# Substitutions in a minibinder against a Vibrio peptidase

The target is a C13 family peptidase from Vibrio parahaemolyticus.

Target sequence: MKIESLEINKVRVVESLRDNDVKTGEEIETHIRQISNVTDSTYLVKKTKNEFLGALDTIYHDAEPSDGIMLFLEVHGSKFGIEVNSEQIQWSELNQYLLKINEKIGLGLVIVFSCCFGAYYYKQTTLKVASPYFVMFGVDEKVYPDGLLFVNKALV

Starting binder: SEEEFLDEDSVELEENELFKLYFNKKKGAFVKFVNAPEVVKKGGAQKVFEKIKKLVNEYTPPTVIIVSGDDAMRVQRVLAFLLLKYLSQ

This is the structural model for those sequences.
């Protein structure tokens, strides 16, 4: 069965960056309002690992069956997981939170890993177990921050 | 690297100067942009986005979109925003 009618009706930007980092999540939320009609869009800033994982639990709790959720994770990353407030979250630990969201909404989760090595989360995908996402985006190398100013030019 | 993300069951469906597209019956679709600056500059992001739309509609598997090279985070954001625009209307 093809999923031609999937609709993203919720956007969640969860940012956990250092105090002196460029706050890319705020820029992403601003741009989302310019390019889409999604009215249920939330920008969340979390300072600790427990708060970050708590945000994912809140997203799970508030999710409805058949929701389409695009989730931007504005964090630091490594080949082994993400970093929040100098604390590591292994890919397998993060998966526990993302998998239950995607199961609840019926394969409507799109994840955007805005971090170094975000592509390495793919290892959580298996055809014998429910997938933690419908689509994921990730980079396979170390990346350097640049602003979102150039995104508008690419979309014209 | 590509070896980290592909296995013996992966089949290359398309390769051009901008991207490589693979399919795996167990893992889903796998798209790698091999020249991120050219992808943005030559309208390649829109071309790859049209392929992603086709994959989403034809195969209904998980899809992994990998962006590689300089400027990769910007290209990733462009593709994510294109997908959001498509799926939010």

All structures and binding effects here are computed, and none has been tested experimentally.

## Round 1: Q89R

The binder's last residue, Gln89, hydrogen-bonds to target Asn37. With Q89R, the binder is predicted to bind about as well as before, so the starting design remains the incumbent, the best design so far. Arginine only grazes target Glu7 and Asn37, suggesting that the terminal hydrogen bond matters little.

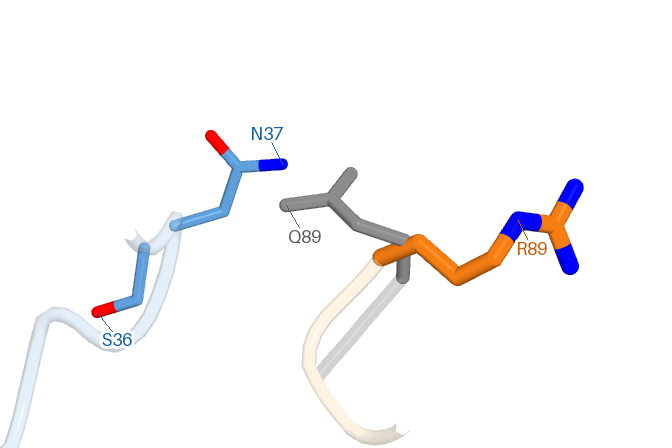
Q89R near target Ser36 and Asn37, with the old side chain gray, the new one orange and target residues blue. The close-ups each come from a single predicted structure, whose polar contacts are dashed; some don't hold up in repeat predictions, and the text doesn't count them.

## Round 2: A80R+L82F

In the binder's third helix, Ala80 sits against target Phe72, Val112 and Phe137, while Leu82 touches target Leu155. Modeling the pair suggests poorer binding, and it is dropped. Arg80 keeps those neighbors and hydrogen-bonds to target Ser114, but Phe82 makes only glancing contact. Burying a charge among hydrophobic residues may be costly, though either substitution could be responsible.

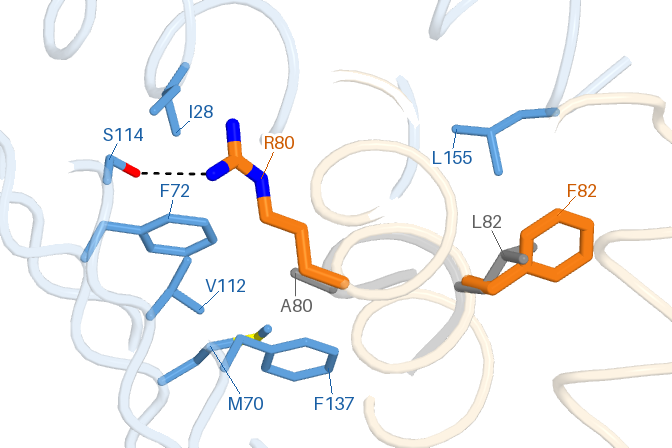
A80R+L82F with target Phe72, Val112, Ser114, Phe137 and Leu155.

## Round 3: E4D

Binder Glu4, in a loop, rests on target Tyr120, forms a backbone hydrogen bond with Tyr122 and makes a salt bridge with Lys123. E4D renders the modeled binder no more or less sticky, so the incumbent stays. The shorter aspartate loses the salt bridge and backbone bond but hydrogen-bonds to Tyr120, which may compensate.

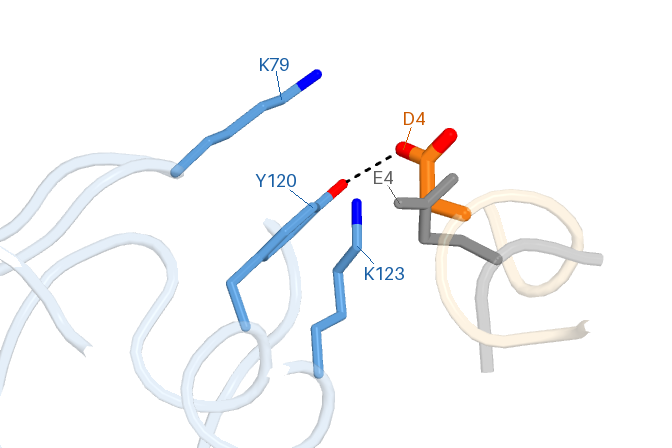
E4D with target Lys79, Tyr120 and Lys123.

## Round 4: Q76R+L84Q

Binder Gln76 lies against target Val112, Phe137 and Gly138 and hydrogen-bonds to the nearby backbone. Further along the helix, Leu84 nestles among target Ile8, Val11, Ile32, Ser36 and Met70. Introducing both substitutions is predicted to lower binding sharply, and they are discarded. The binder settles in a different position, with Arg76 against target Val151 and Gln84 lacking a lasting partner. Both largely hydrophobic sites probably accommodate these polar replacements poorly.

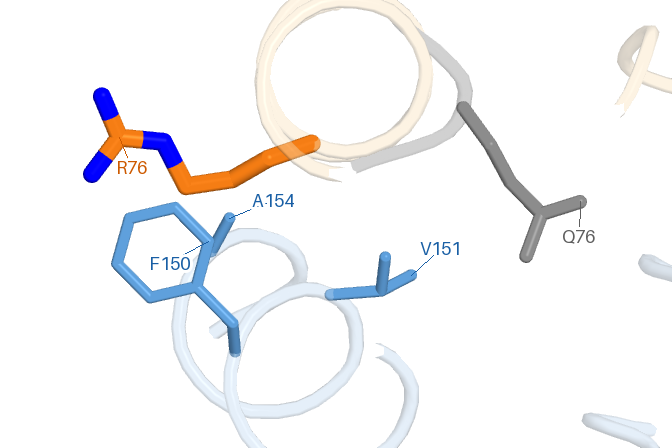
Q76R near target Phe150, Val151 and Ala154, with the earlier binder superimposed on the variant.

## Round 5: T60W+V67L

Consider T60W+V67L. Binder Thr60 has no consistent target contact, while Val67, in the fourth strand, pairs its backbone with target Gly138. Predicted affinity is essentially unchanged, and neither substitution is kept. Trp60 reaches target Met1, Lys2 and Leu107, and Leu67 adds a backbone bond to Asp140. Binder Phe81 and Leu82, however, lose touch with target Leu155, perhaps offsetting the gains.

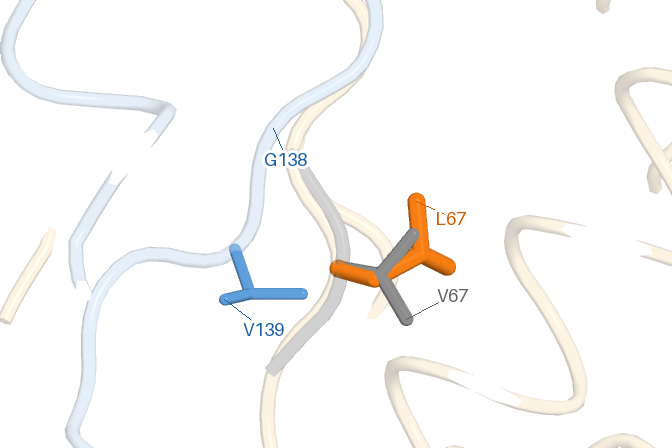
V67L beside target Gly138 and Val139.

## Round 6: F5K+A80R

Binder Phe5 lies against target Ala119, Tyr120, Tyr122 and Asp140, and Ala80 faces the patch around target Phe137. The model suggests that F5K+A80R leaves affinity far lower, so the incumbent stands. Lys5 merely brushes target Tyr122 and Lys123, while Arg80 sits as in round 2. Lost aromatic packing plausibly compounds the cost of a buried charge.

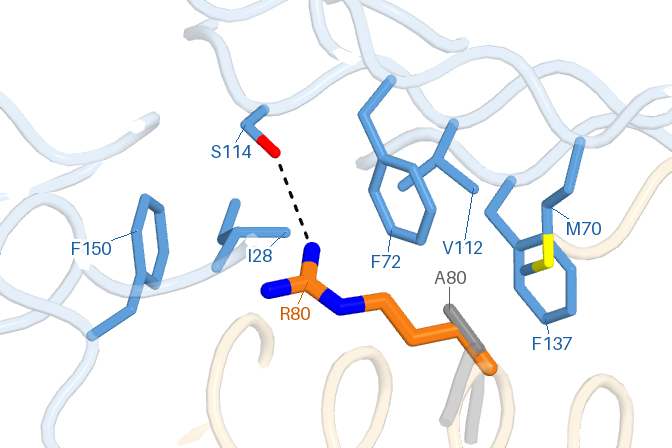
A80R with target Phe72, Val112, Ser114 and Phe137.

## Round 7: Q76L

Binder Gln76 offers its amide to the backbone of target Phe113, Gly138 and Val139. With Q76L, the binder is predicted to bind better, and this variant becomes the incumbent. Leucine gives up those hydrogen bonds and simply rests against target Phe137 and Gly138. A buried amide must shed its water, and its bonds may not repay that cost, whereas leucine covers the surface without that penalty.

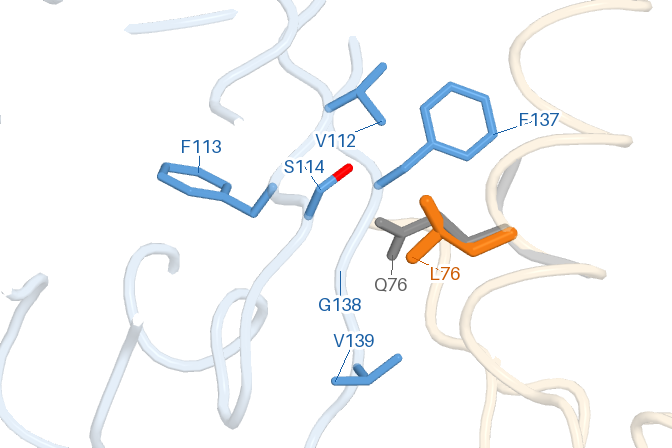
Q76L with target Val112, Phe113, Phe137, Gly138 and Val139.

## Round 8: V40I

Val40, in the binder's first helix, has no persistent target partner. Modeling V40I suggests unchanged binding, and valine is retained. Isoleucine finds no partner either, so its extra carbon apparently adds nothing.

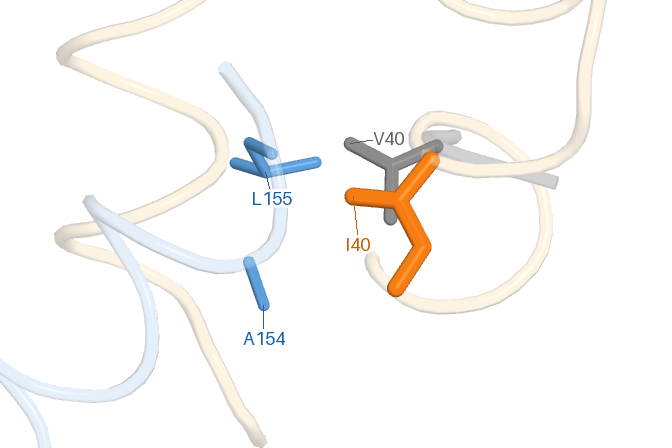
V40I near target Ala154 and Leu155.

## Round 9: R74M+L76W

In the incumbent, binder Arg74 touches target Val151, and Leu76 covers target Phe137 and Gly138. R74M+L76W renders the modeled binder less sticky and is set aside. Met74 meets target Asp146 and Phe150, while Trp76 spreads across Val112, Phe113, Ser114, Phe137 and Val139. Broader contact need not mean a better fit: tryptophan may crowd the site, or losing the positive charge near Asp146 may hurt.

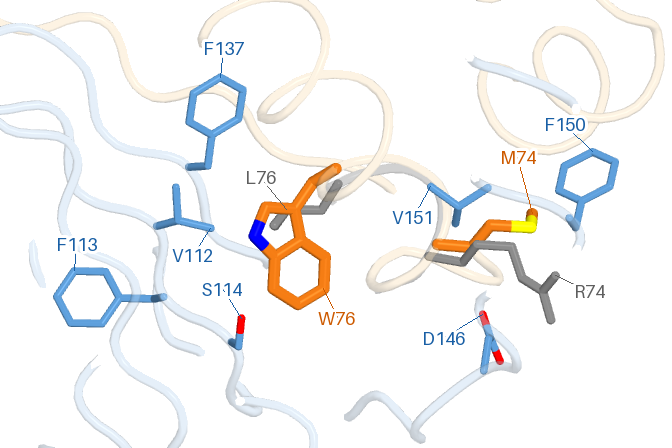
R74M+L76W with target Val112, Ser114, Phe137, Asp146 and Phe150.

## Round 10: P61D+A80V

Binder Pro61, in a loop, touches target Leu107 and Phe134, while Ala80 now contacts target Val112 and Phe137. Introducing P61D+A80V is predicted to raise binding, and both substitutions enter the incumbent. Asp61 only skims Phe134, whereas Val80 keeps alanine's partners and also reaches target Phe72. A slightly larger, uncharged side chain plausibly fills this hydrophobic patch better, although the credit cannot be divided between the substitutions.

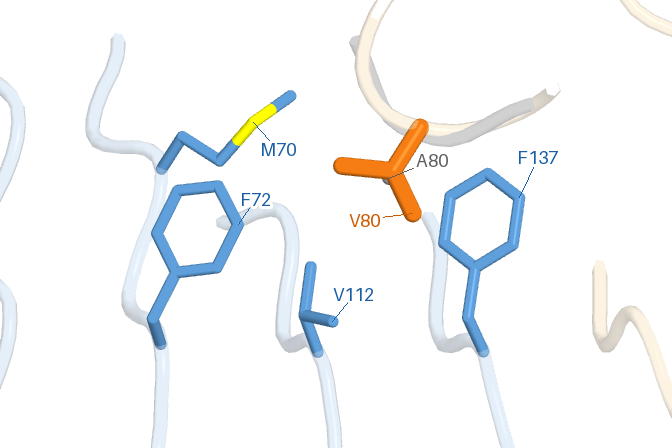
A80V with target Met70, Phe72, Val112 and Phe137.

## Round 11: E4L+A29I

Consider E4L+A29I. Binder Glu4 hydrogen-bonds to target Tyr120 and forms a salt bridge with Lys123, while Ala29 lightly touches target Tyr122 and Leu127. Predicted affinity falls, and the pair is dropped. Leu4 lies against target Ala119, Tyr120, Tyr122 and Lys123, but binder Phe5 loses much of its contact there, and Ile29 engages nothing consistently. Leucine may be displacing its aromatic neighbor while sacrificing polar interactions.

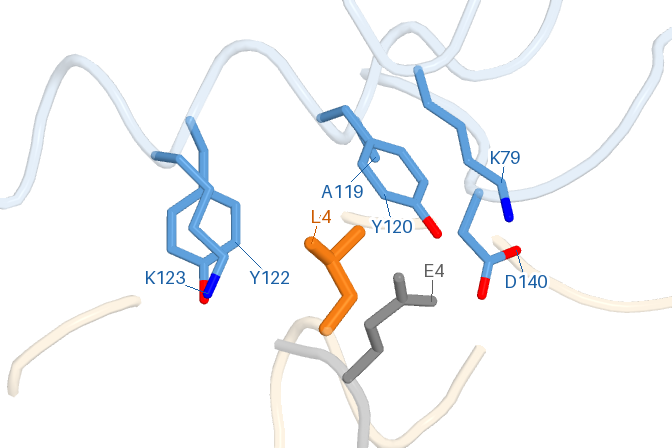
E4L with target Ala119, Tyr120, Tyr122 and Lys123.

## Round 12: Q46H+L84P

Binder Gln46 has no regular target contact, whereas Leu84 sits among target Ile8, Ile32, Ser36 and Met70. The model suggests that Q46H+L84P leaves affinity much lower, so neither is kept. His46 also lacks a partner, and Pro84 retains only Met70. Proline is the likelier cause, since it leaves the pocket underfilled and cannot donate the backbone hydrogen bond a helix needs.

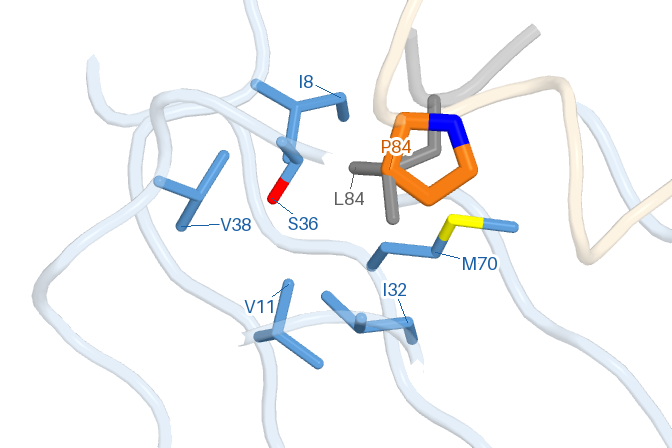
L84P with target Ile8, Ile32, Ser36 and Met70.

## Round 13: F5I+L79F

Binder Phe5 spans target Ala119, Tyr120, Tyr122, Lys123 and Asp140, while Leu79 just grazes target Phe137. With F5I+L79F, the binder is predicted to bind worse, and the incumbent stays. Ile5 loses Lys123 and Asp140, and Phe79 gains no closer contact. A flat ring may suit this tyrosine-rich surface better than a branched chain, though Phe79 could share the blame.

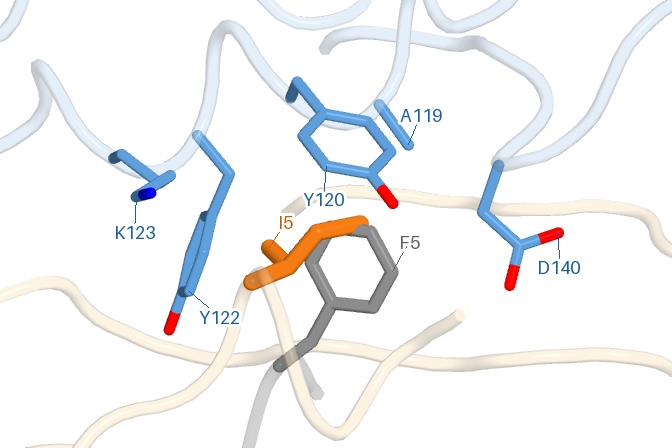
F5I with target Ala119, Tyr120, Tyr122, Lys123 and Asp140.

## Round 14: V78F

Val78, in the binder's third helix, leans on target Val151. Modeling V78F suggests much poorer binding, so valine stays. Phenylalanine holds no lasting target contact, and the distant binder Lys27 loses its hydrogen bonds to the target backbone. The ring may be too large for the space and disturb how the binder sits.

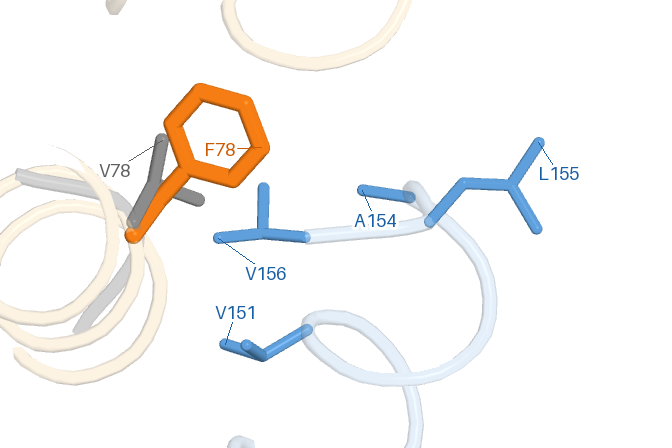
V78F near target Val151, Ala154 and Leu155.

## Round 15: L83I

Binder Leu83, in the same helix, rests against target Phe137. L83I renders the binder far less sticky in the prediction and is discarded. The variant cannot be placed reliably on the target, so there are no trustworthy contacts to explain the result. Isoleucine branches closer to the backbone, which might disrupt the helix or its packing, but this is conjecture.

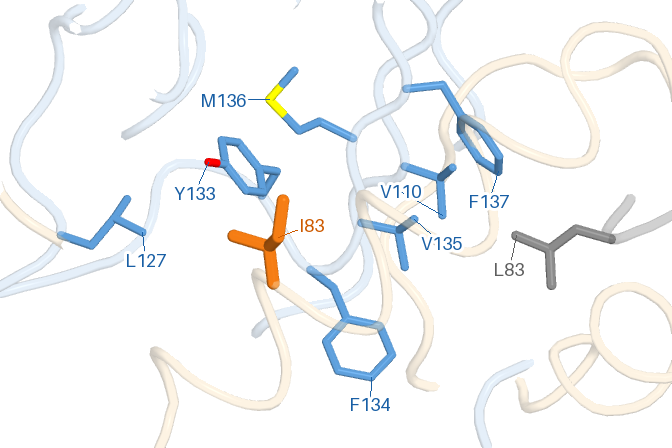
L83I superimposed on the earlier complex, near target Val110, Val135 and Phe137.

## Round 16: I66H

Ile66, in the binder's fourth strand, contacts target Ala119 and Asp140. Introducing I66H is predicted to lower binding, and isoleucine is retained. Histidine keeps Ala119 and exchanges Asp140 for Tyr122, while binder Phe5 loses target Ala119, Tyr120 and Lys123. The polar ring probably unsettles the cluster that isoleucine shares with Phe5.

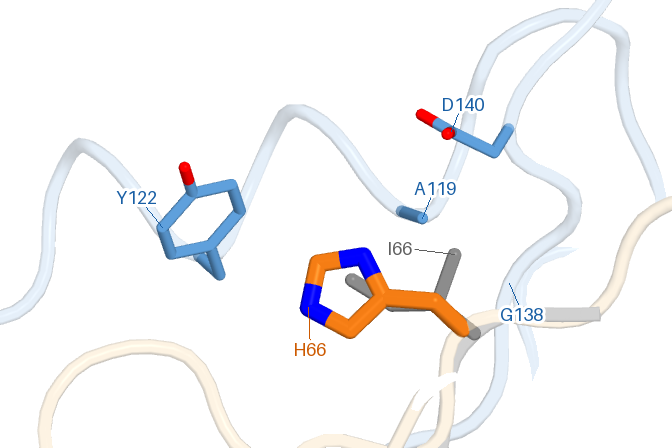
I66H with target Ala119, Tyr122 and Asp140.

## Round 17: K27Q

Consider K27Q. Binder Lys27, in a loop, hydrogen-bonds to the backbone of target Tyr122 and Thr125 and lies against Tyr122 and Leu127. Predicted affinity is about the same, so the incumbent stays. Glutamine keeps the packing and bonds to the backbone of Thr125 and Leu127, suggesting that hydrogen bonding matters more here than charge.

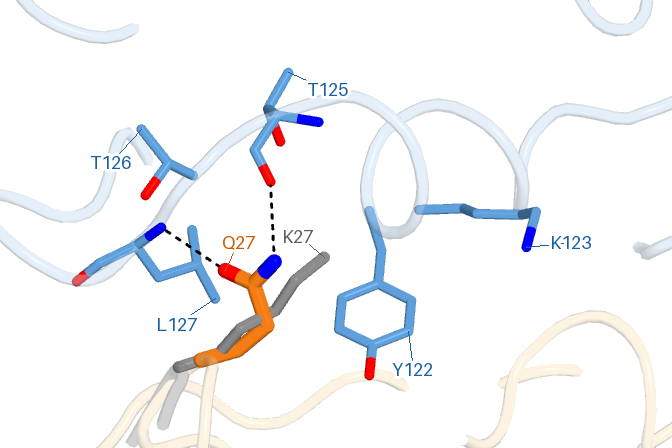
K27Q with target Tyr122, Thr125 and Leu127.

## The final design

The best design overall comes from round 10 and carries P61D+Q76L+A80V. It is predicted to bind far better than the starting design, and its interface is modeled with confidence.

Final binder: SEEEFLDEDSVELEENELFKLYFNKKKGAFVKFVNAPEVVKKGGAQKVFEKIKKLVNEYTDPTVIIVSGDDAMRVLRVLVFLLLKYLSQ

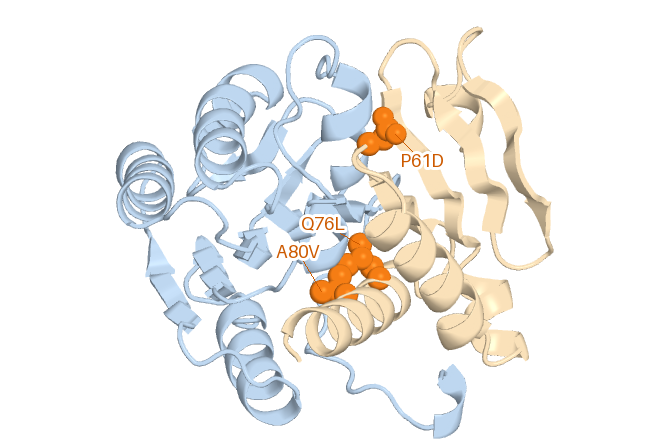
The final complex, with the target pale blue, the binder pale orange and the side chains that differ from the start as orange spheres.

## What this target wants

The predictions favor a hydrophobic helix face fitted closely to the target's surface around Phe72, Val112 and Phe137. On the binder, that means leucine at 76, a small nonpolar residue such as valine at 80, valine at 78, and leucine at 83 and 84. Binder Phe81 and Leu87 extend this face, although neither was varied. Alongside it, binder Thr63, Ile65 and Val67 pair their backbones with the target strand from Phe134 to Gly138.

Around target Ala119, Tyr120 and Tyr122, the models favor an aromatic ring at binder position 5, isoleucine at 66 and an acidic residue at 4. Positions 27, 40 and 89 tolerate the replacements tried.

The predictions argue against arginine at binder position 76 or 80, bulky rings at 76 or 78, isoleucine at 83, histidine at 66, and glutamine or proline at 84. The evidence is firmest at 66, 78 and 83, where those substitutions were made alone.